User: The target is an AraC effector-binding domain-containing protein from Pseudomonadota, and its site mixes acidic, basic and hydrophobic side chains. How can a nanobody cover the greasy parts while satisfying the charges around them?

Target: MEIQIVEFPEAAVAAVEHRGPPELEHETSQRLIRWRMRNGISPQQGRTFGIHYTDPGRIAPELHRADFCVSYSGHIEPNDEGVVAKVIPRLRCAVARHTGSRRYITAADYLGRVWLPQSGETAGAFPIFFRYVNVGPGVQEHEMLTDVYLPLGAIAET

Starting nanobody: QLQLVESGGGLVQAGGSLRLSCTASGSFVSGGWFRQGPGKEREFVAYIIGSSAVIYYADSVKGRFTISRDNAKNTLYLQMNSLKSEDTAVYYCAADLDTPRFKPVWGKGTRVTVSS

Computed backbone of the complex, before any changes:
């Protein structure tokens, strides 16, 4: 698997917060989609992200936290979909591309558990996040491309 | 604090087999094995995620090594078959804690020497 170290530029986003079982993430993402459509924001005009604050394999499902995000730097009025403004900061990241189903993104486990321990790097404080490279009704599951961003910390001195 | 103790290393002839064990002082979510050969950087060997739904192997050990775990004993195993001189290394166990993600705890290592 090809791993690259990149500088992720700061990104302003419109985000909807998911709190609860991973199986219900689809319902949460529908709130962002409805808000986006009401505000005339095409998914092709920007980037789509998922930020995972918790590891789904290590926490009770009702405590799972993730954000679904779309590029957006304008004003966000109070709304019943729960969409708020957030910023993904400028970060140095290790990046791997995952092809296929987004139900289990194996590239994330590879990057954090296989690559990172042998890389000489350490994980940074910001959560692992995903860029959903291609989205929309015409994208088949086997065509799905997801870039996995693992934020890095400073290299620890021994 | 989680502590890991490896055992089962030793001297073995090429073509032989050896089983490494790594016993943790408490439960862990995921764990695996890394190794460092003479004059080499530490390299990945095998890793098992969660309840063994996903297992990774380095290409150099696929088909020869098998990782497994016994959750009741908080123990990881590495079954090493068809050993080669290139497998000579210190083998380190790593496991995830309930601390910040992707910060594994490491064992002290167990030495494996494969003679020709």
């Amino acid at each position: 698997m090809e791993i690259q170290i990149v500088e992720f530029p700061e990104a302003a986003v419109a985000a909807v917060e998911h709190r609860g079982p991973p199986e219900l993430e689809h319902e949460t993402s529908q709130r962002l989609i409805r808000w986006r459509m009401r505000n005339g924001i095409s998914p092709q005009q920007g980037r789509t992200f998922g930020i995972h604050y918790t590891d789904p394999g290590r926490i009770a499902p009702e405590l799972h936290r993730a954000d679904f995000c779309v590029s957006y730097s304008g004003h966000i009025e109070p709304n019943d979909e729960g969409v708020v403004a957030k910023v993904i900061p400028r970060l140095r990241c290790a990046v791997a591309r995952h092809t296929g189903s987004r139900r289990y993104i194996t590239a994330a486990d590879y990057l954090g558990r296989v690559w990172l321990p042998q890389s000489g790097e350490t994980a940074g404080a910001f959560p692992i996040f995903f860029r959903y490279v291609n989205v929309g009704p015409g994208v088949q599951e086997h065509e799905m491309l997801t870039d996995v961003y693992l934020p890095l910390g400073a290299i620890a001195e021994t | 604090q989680l502590q890991l103790v490896e055992s089962g290393g030793g001297l073995v002839q090429a073509g032989g087999s050896l089983r490494l064990s790594c016993t943790a002082s408490g439960s862990f979510v995921s764990g695996g094995w890394f190794r460092q050969g003479p004059g080499k950087e530490r390299e990945f060997v095998a890793y098992i995620i969660g309840s063994s739904a996903v297992i990774y192997y380095a290409d150099s050990v696929k088909g020869r090594f098998t990782i497994s775990r016994d959750n009741a004993k908080n123990t990881l195993y590495l079954q090493m078959n068809s050993l080669k001189s290139e497998d000579t290394a210190v083998y380190y166990c790593a496991a995830d804690l309930d601390t910040p993600r992707f910060k594994p705890v490491w064992g002290k290592g167990t030495r494996v020497t494969v003679s020709s």

Reply: Burying a charge costs it the surrounding water, so shape and charge pairing have to be weighed together. All structures here, and all verdicts on binding, are computed rather than measured. Numbering is sequential along each chain, with no antibody scheme, and mutations are always in the binder.

User: Binder R101 rests against target D55. Can you tell me whether R101→E damages the interface?

Reply: Yes, predicted binding suffers greatly. The variant cannot be placed reliably on the target, plausibly because glutamate brings a negative charge up to D55.

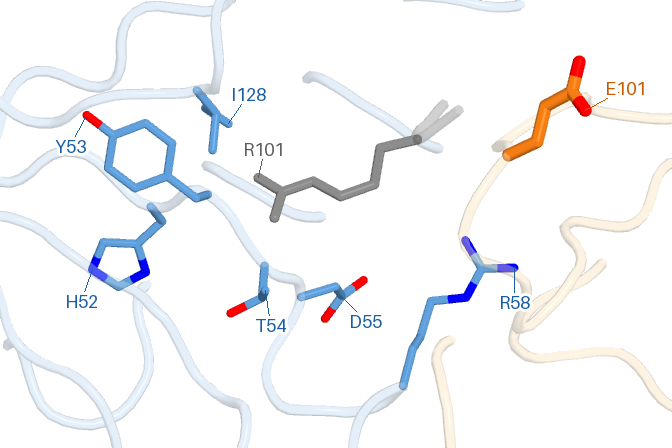
R101→E laid onto the earlier pose, with the old side chain gray, the new one orange, and target residues including T54, D55 and R58 blue. Here and below, any dashes link polar atoms that lie close in one sampled model; the text goes by what most predictions agree on, which may be fewer bonds.

User: Binder Y47 lies against target R113 and V114. Before I order Y47→H, does it hurt binding?

Reply: Yes, binding is expected to fall sharply. No dependable pose emerges, and the smaller, more polar ring may cover this stretch of helix poorly.

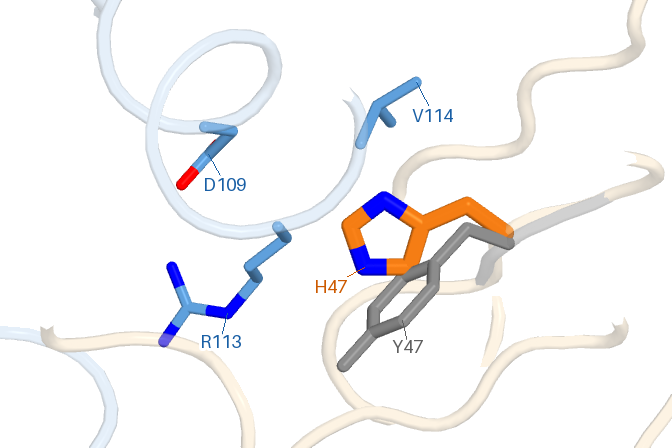
Y47→H laid onto the earlier pose, with target D109, R113 and V114.

User: Binder F102 sits among target G112, R113, I128 and L150. How would F102→T change engagement?

Reply: It greatly weakens predicted engagement, leaving the binder's position uncertain. Threonine is probably too small and polar to replace a phenyl ring on this largely hydrophobic patch.

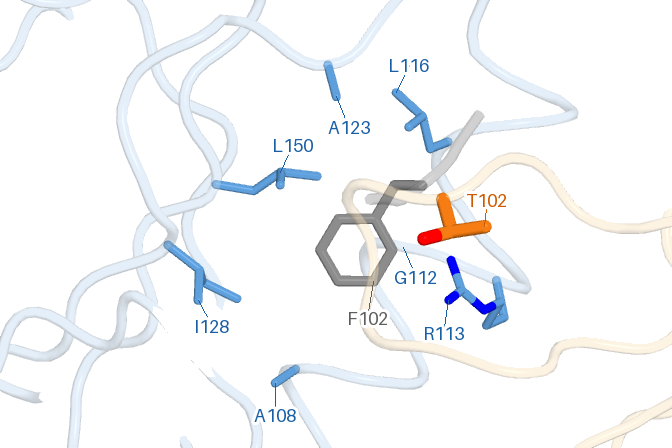
F102→T, with target G112, R113, I128 and L150.

User: Binder V29 leans on target R58. Does V29→D undermine what the running best does well?

Reply: Yes, severely, according to the prediction. Aspartate might seem a natural partner for arginine, but no convincing complex forms. Valine may supply nonpolar contact or help shape its own loop.

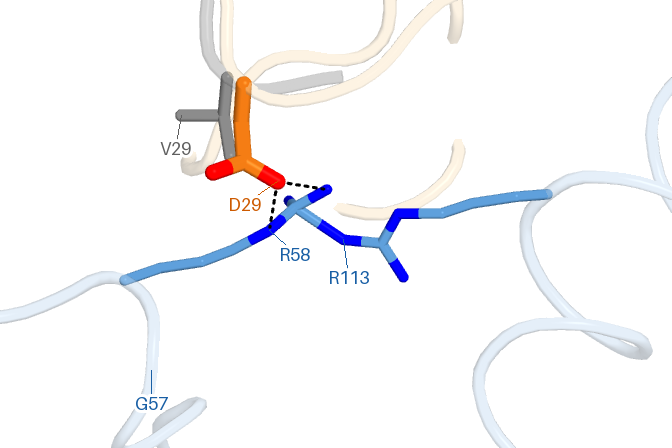
V29→D, with target G57, R58 and R113.

User: Binder S30 just grazes target R113. Is S30→E worse at binding than the running best?

Reply: Yes, it is predicted to be far worse. Without a trustworthy pose the cause is unclear, though a long, charged side chain may not fit where serine does.

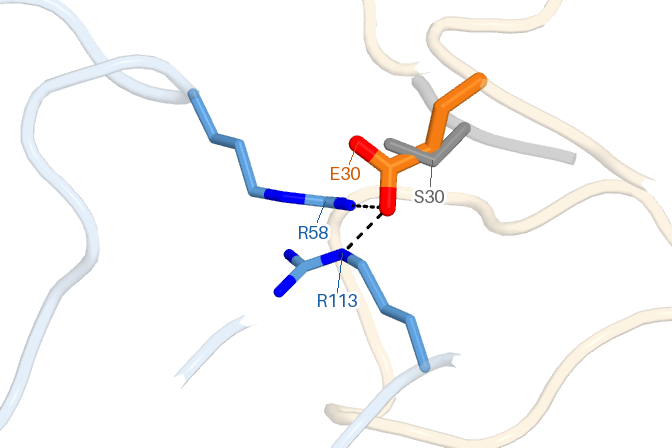
S30→E, with target R58 and R113.

User: Back at binder R101, beside target D55, does R101→W damage the interface?

Reply: Yes, modelled binding suffers badly, and the placement is unresolved. Tryptophan offers plenty of surface, but its rigid, neutral rings probably cannot replace a flexible cation next to an aspartate.

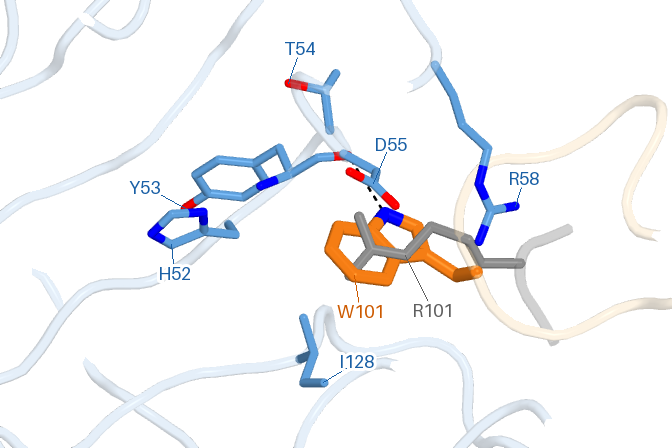
R101→W, with target H52, T54, D55 and R58.

User: Binder R101 meets target D55, and binder F102 covers the patch around target I128 and L150. Before I order R101→Y + F102→D, does it hurt binding?

Reply: Yes, the predicted loss is large, with no reliable pose. Burying aspartate against hydrophobic residues is probably costly, but this trial cannot separate that from losing the arginine.

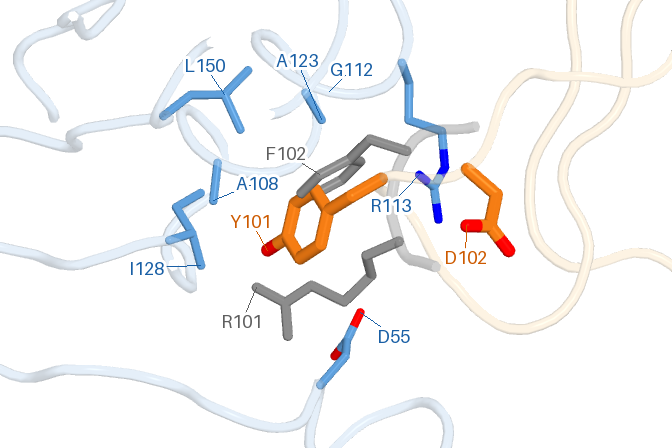
R101→Y + F102→D, with target D55, R113, I128 and L150.

User: How would R101→H, again replacing the arginine against target D55, change engagement?

Reply: It weakens computed engagement, though less drastically than glutamate or tryptophan. The pose is again uncertain. Histidine is shorter and mostly neutral, so the replacements so far suggest that this position needs reach and positive charge.

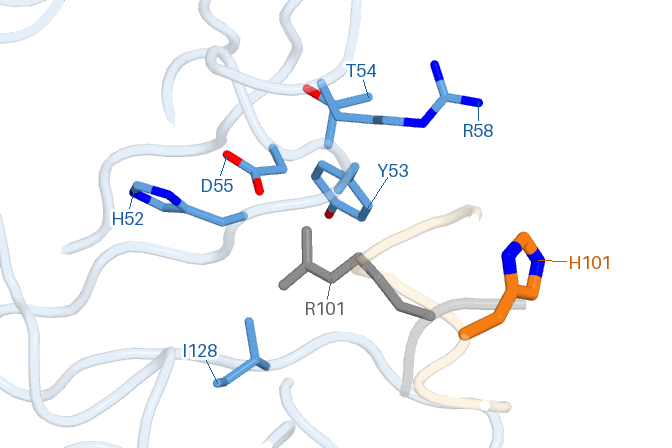
R101→H, with target H52, T54, D55 and R58.

User: Binder L97 hydrogen-bonds through its backbone to target R58. Does L97→T undermine the running best?

Reply: No, it is predicted to build on it, and T97 is carried forward. T97 has no persistent target contact here, but binder S30 settles against target R113 and binder R101 gains a salt bridge to target D55. The benefit may be indirect, through a shift in the loop.

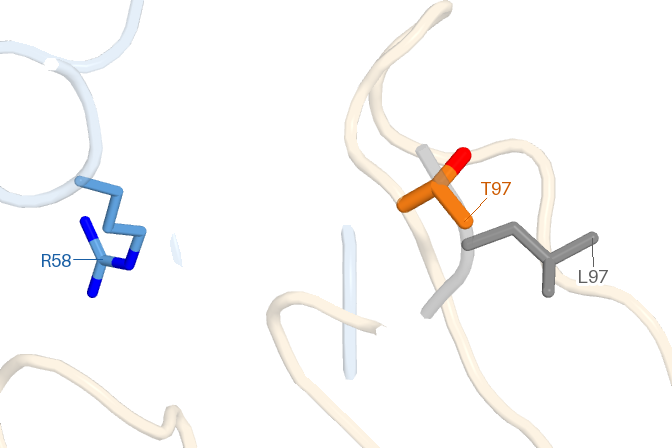
L97→T, with target R58.

User: Binder F102 contacts target G112, R113, I128 and L150. Is F102→I worse at binding than the new running best?

Reply: Yes, far worse in the prediction, which finds no settled arrangement. Hydrophobicity alone seems insufficient, since branched isoleucine lacks the length and flat face of the ring.

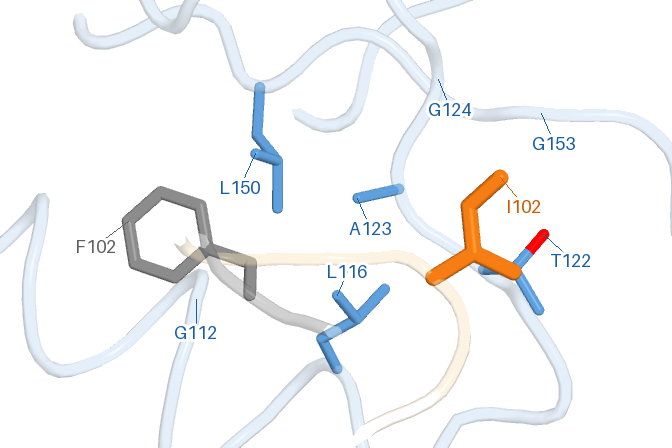
F102→I laid onto the earlier pose, with target G112, L116, A123 and L150.

User: Binder D96 forms a salt bridge with target R113. Can you tell me whether D96→E damages the interface?

Reply: No, it is expected to benefit binding, and E96 joins the running best. The bridge persists, while binder Y56 gains a hydrogen bond to target D109 and binder R101 gains one to the backbone of target T54. Binder S30 eases off target R113, and binder D98 no longer sits near the like-charged target D55. The extra methylene may preserve the ion pair while letting its neighbours settle.

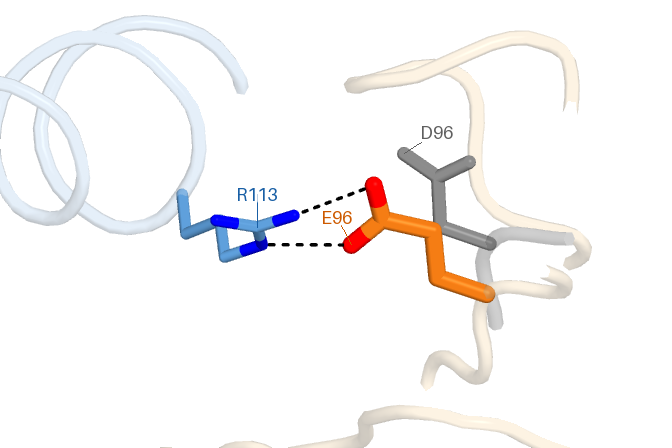
D96→E, with target R113.

User: Binder R101 now touches target T54 and D55 and bonds to the T54 backbone, but lies near the target's positive R113. Before I order R101→E on this background, does it hurt?

Reply: Yes, predicted binding again drops steeply, and no credible pose remains. Any attraction to R113 is probably outweighed by repulsion from D55 and the loss of a hydrogen-bond donor.

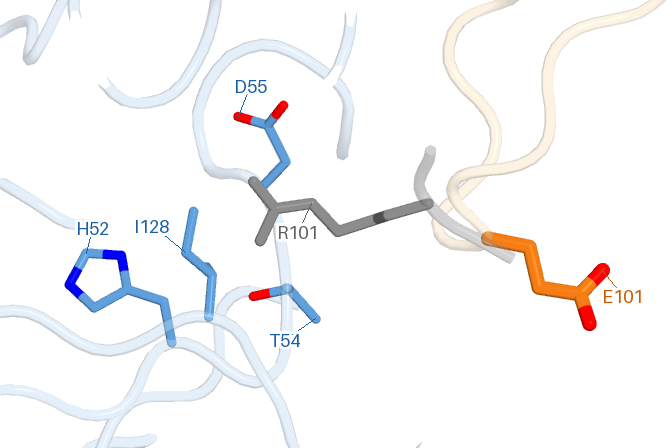
R101→E, with target H52, T54, D55 and I128.

User: Binder S52 makes no lasting target contact, while binder R101 engages target T54 and D55. How would S52→T + R101→E change engagement?

Reply: It weakens modelled engagement greatly, and the complex is poorly defined. R101→E does that by itself, so T52 offers no evident rescue and its own effect is unknown.

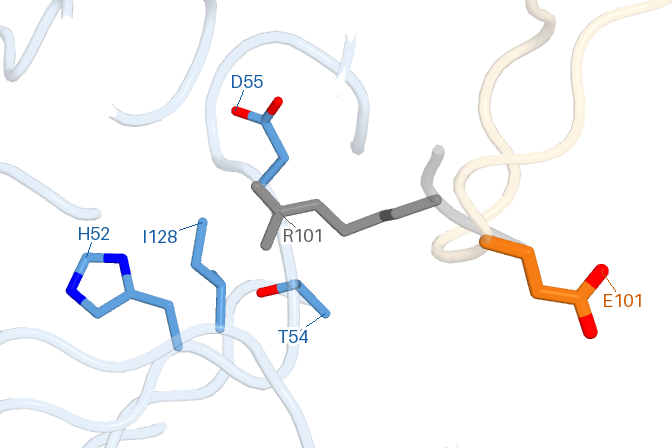
R101→E from this pair, with target H52, T54, D55 and I128.

User: Binder S30 brushes target R58 and R113, and binder P100 has no regular partner on the target. Does S30→N + P100→K undermine the running best?

Reply: No, predicted binding improves, and both mutations are kept. N30 hydrogen-bonds to target D55, while K100 finds no consistent contact. Binder I49 loses its packing against target R58, as does binder R101 against target T54. The amide's new bond could explain the gain, but so could freeing the loop from proline.

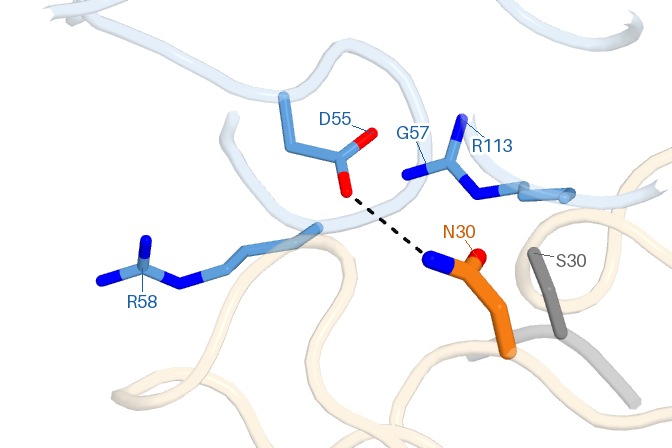
S30→N, with target D55, G57, R58 and R113.

User: Binder P104 has no sustained contact with the target. Is P104→H worse at binding than the running best?

Reply: No, it is predicted to be better, and H104 stays. The histidine only skims target G112, R113 and P117. Elsewhere, binder K100 gains a hydrogen bond to the backbone of target A123 as binder K103 loses contact there, and binder R101 regains its salt bridge to target D55. Removing proline's backbone constraint may let the loop sit more favorably.

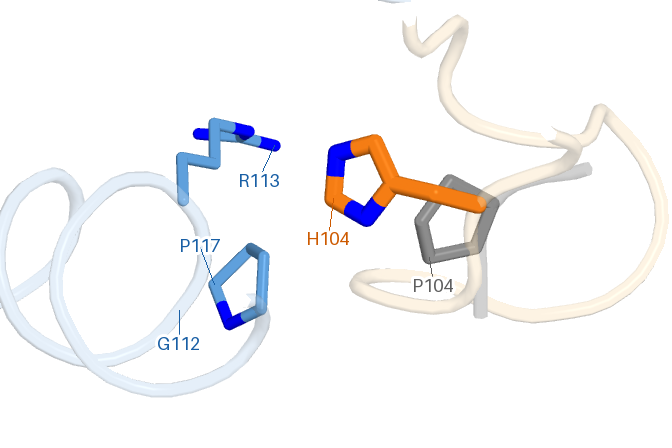
P104→H, with target G112, R113 and P117.

User: Binder D98 makes a salt bridge with target R58. Does D98→Q damage the interface?

Reply: No, binding is expected to hold about level, and the running best keeps D98. Q98 hydrogen-bonds to R58 through its own backbone. Binder Y56 gains contact with target V114, while binder I49 leaves target R113 and binder R101 loses its bond to target T54. These changes may roughly cancel.

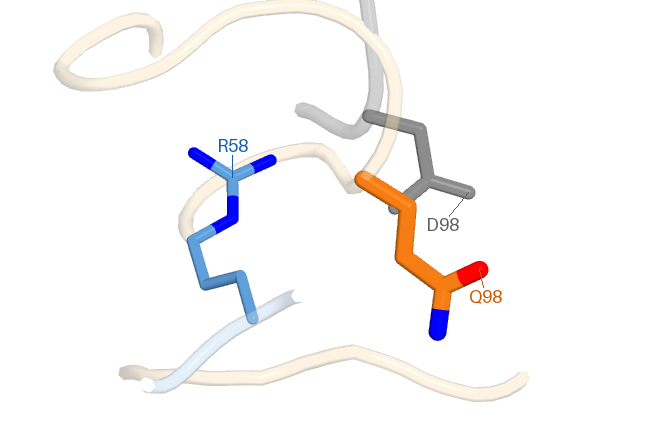
D98→Q, with target R58.

User: In the running best, binder N30 now only lightly contacts target D55, R58 and R113. Before I order N30→D, does it hurt binding?

Reply: Yes, predicted binding suffers, so N30 stays. D30 forms salt bridges with both arginines, but binder K100 and R101 lose their hydrogen bonds to the target backbone at A123 and T54. The new ion pairs may not repay those losses and the cost of placing another acid near D55.

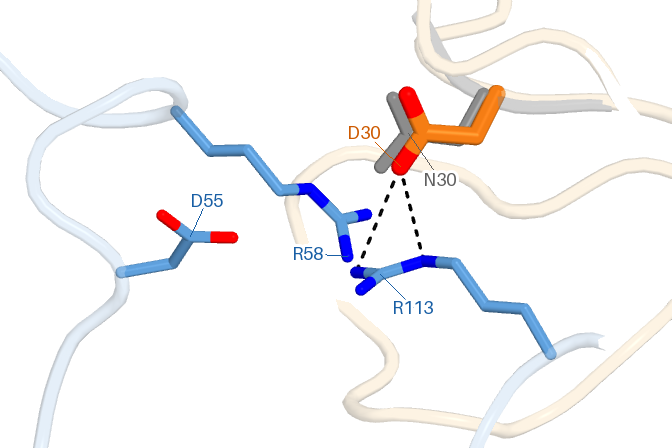
N30→D, with target D55, R58 and R113.

User: Binder F102 still nestles against target G112, R113, I128 and L150. How would F102→Q change engagement?

Reply: It greatly weakens predicted engagement, with no dependable placement. A flexible, polar amide is probably a poor substitute for an aromatic ring against these aliphatic side chains.

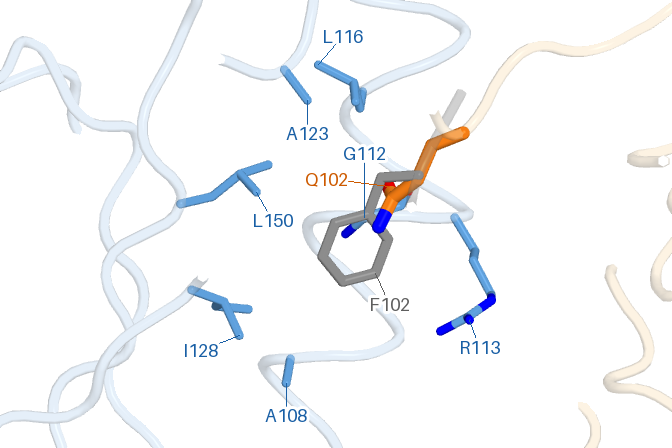
F102→Q, with target G112, R113, I128 and L150.

User: Which design comes out best overall?

Reply: The one carrying S30→N + D96→E + L97→T + P100→K + P104→H. It is predicted to bind far better than the starting nanobody, and its interface is modelled with confidence.

Final sequence: QLQLVESGGGLVQAGGSLRLSCTASGSFVNGGWFRQGPGKEREFVAYIIGSSAVIYYADSVKGRFTISRDNAKNTLYLQMNSLKSEDTAVYYCAAETDTKRFKHVWGKGTRVTVSS

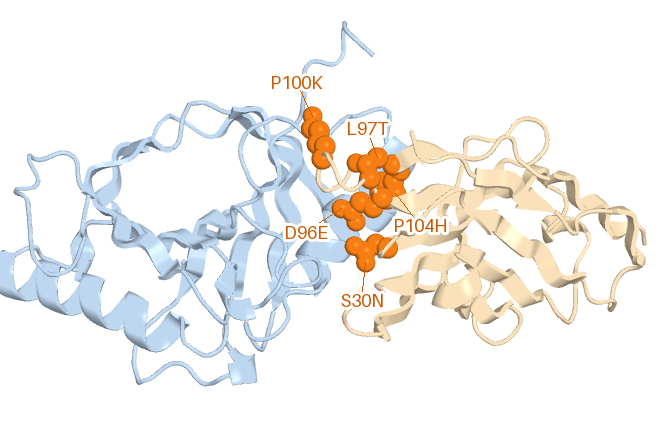
The whole final complex, with the target pale blue, the binder pale orange, and side chains that differ from the start as orange spheres.

User: What does this target want from a binder?

Reply: The predictions favor phenylalanine at binder position 102, against target G112, R113, I128 and L150, and arginine at 101, beside target T54 and D55. Every replacement tried at either position fares worse. They also favor an acid at binder 96 for target R113, with glutamate ahead of aspartate. The salt bridge from binder D98 to target R58 appears more dispensable.

Around that core, binder F34, F44, Y47, I49, Y56 and W106 cover the target's helical surface from D109 to Q118, although only Y47 is probed by mutation. In the binder's long loop, the predictions prefer T97 and H104, apparently for indirect reasons, and they favor K100 together with a neutral N30.

They argue against acids at binder 29, 30 or 101, histidine in place of binder Y47, and aliphatic or polar substitutes for binder F102. A nearby target arginine is not reason enough to add a negative charge, because even a variant that gains salt bridges can be predicted to bind less well.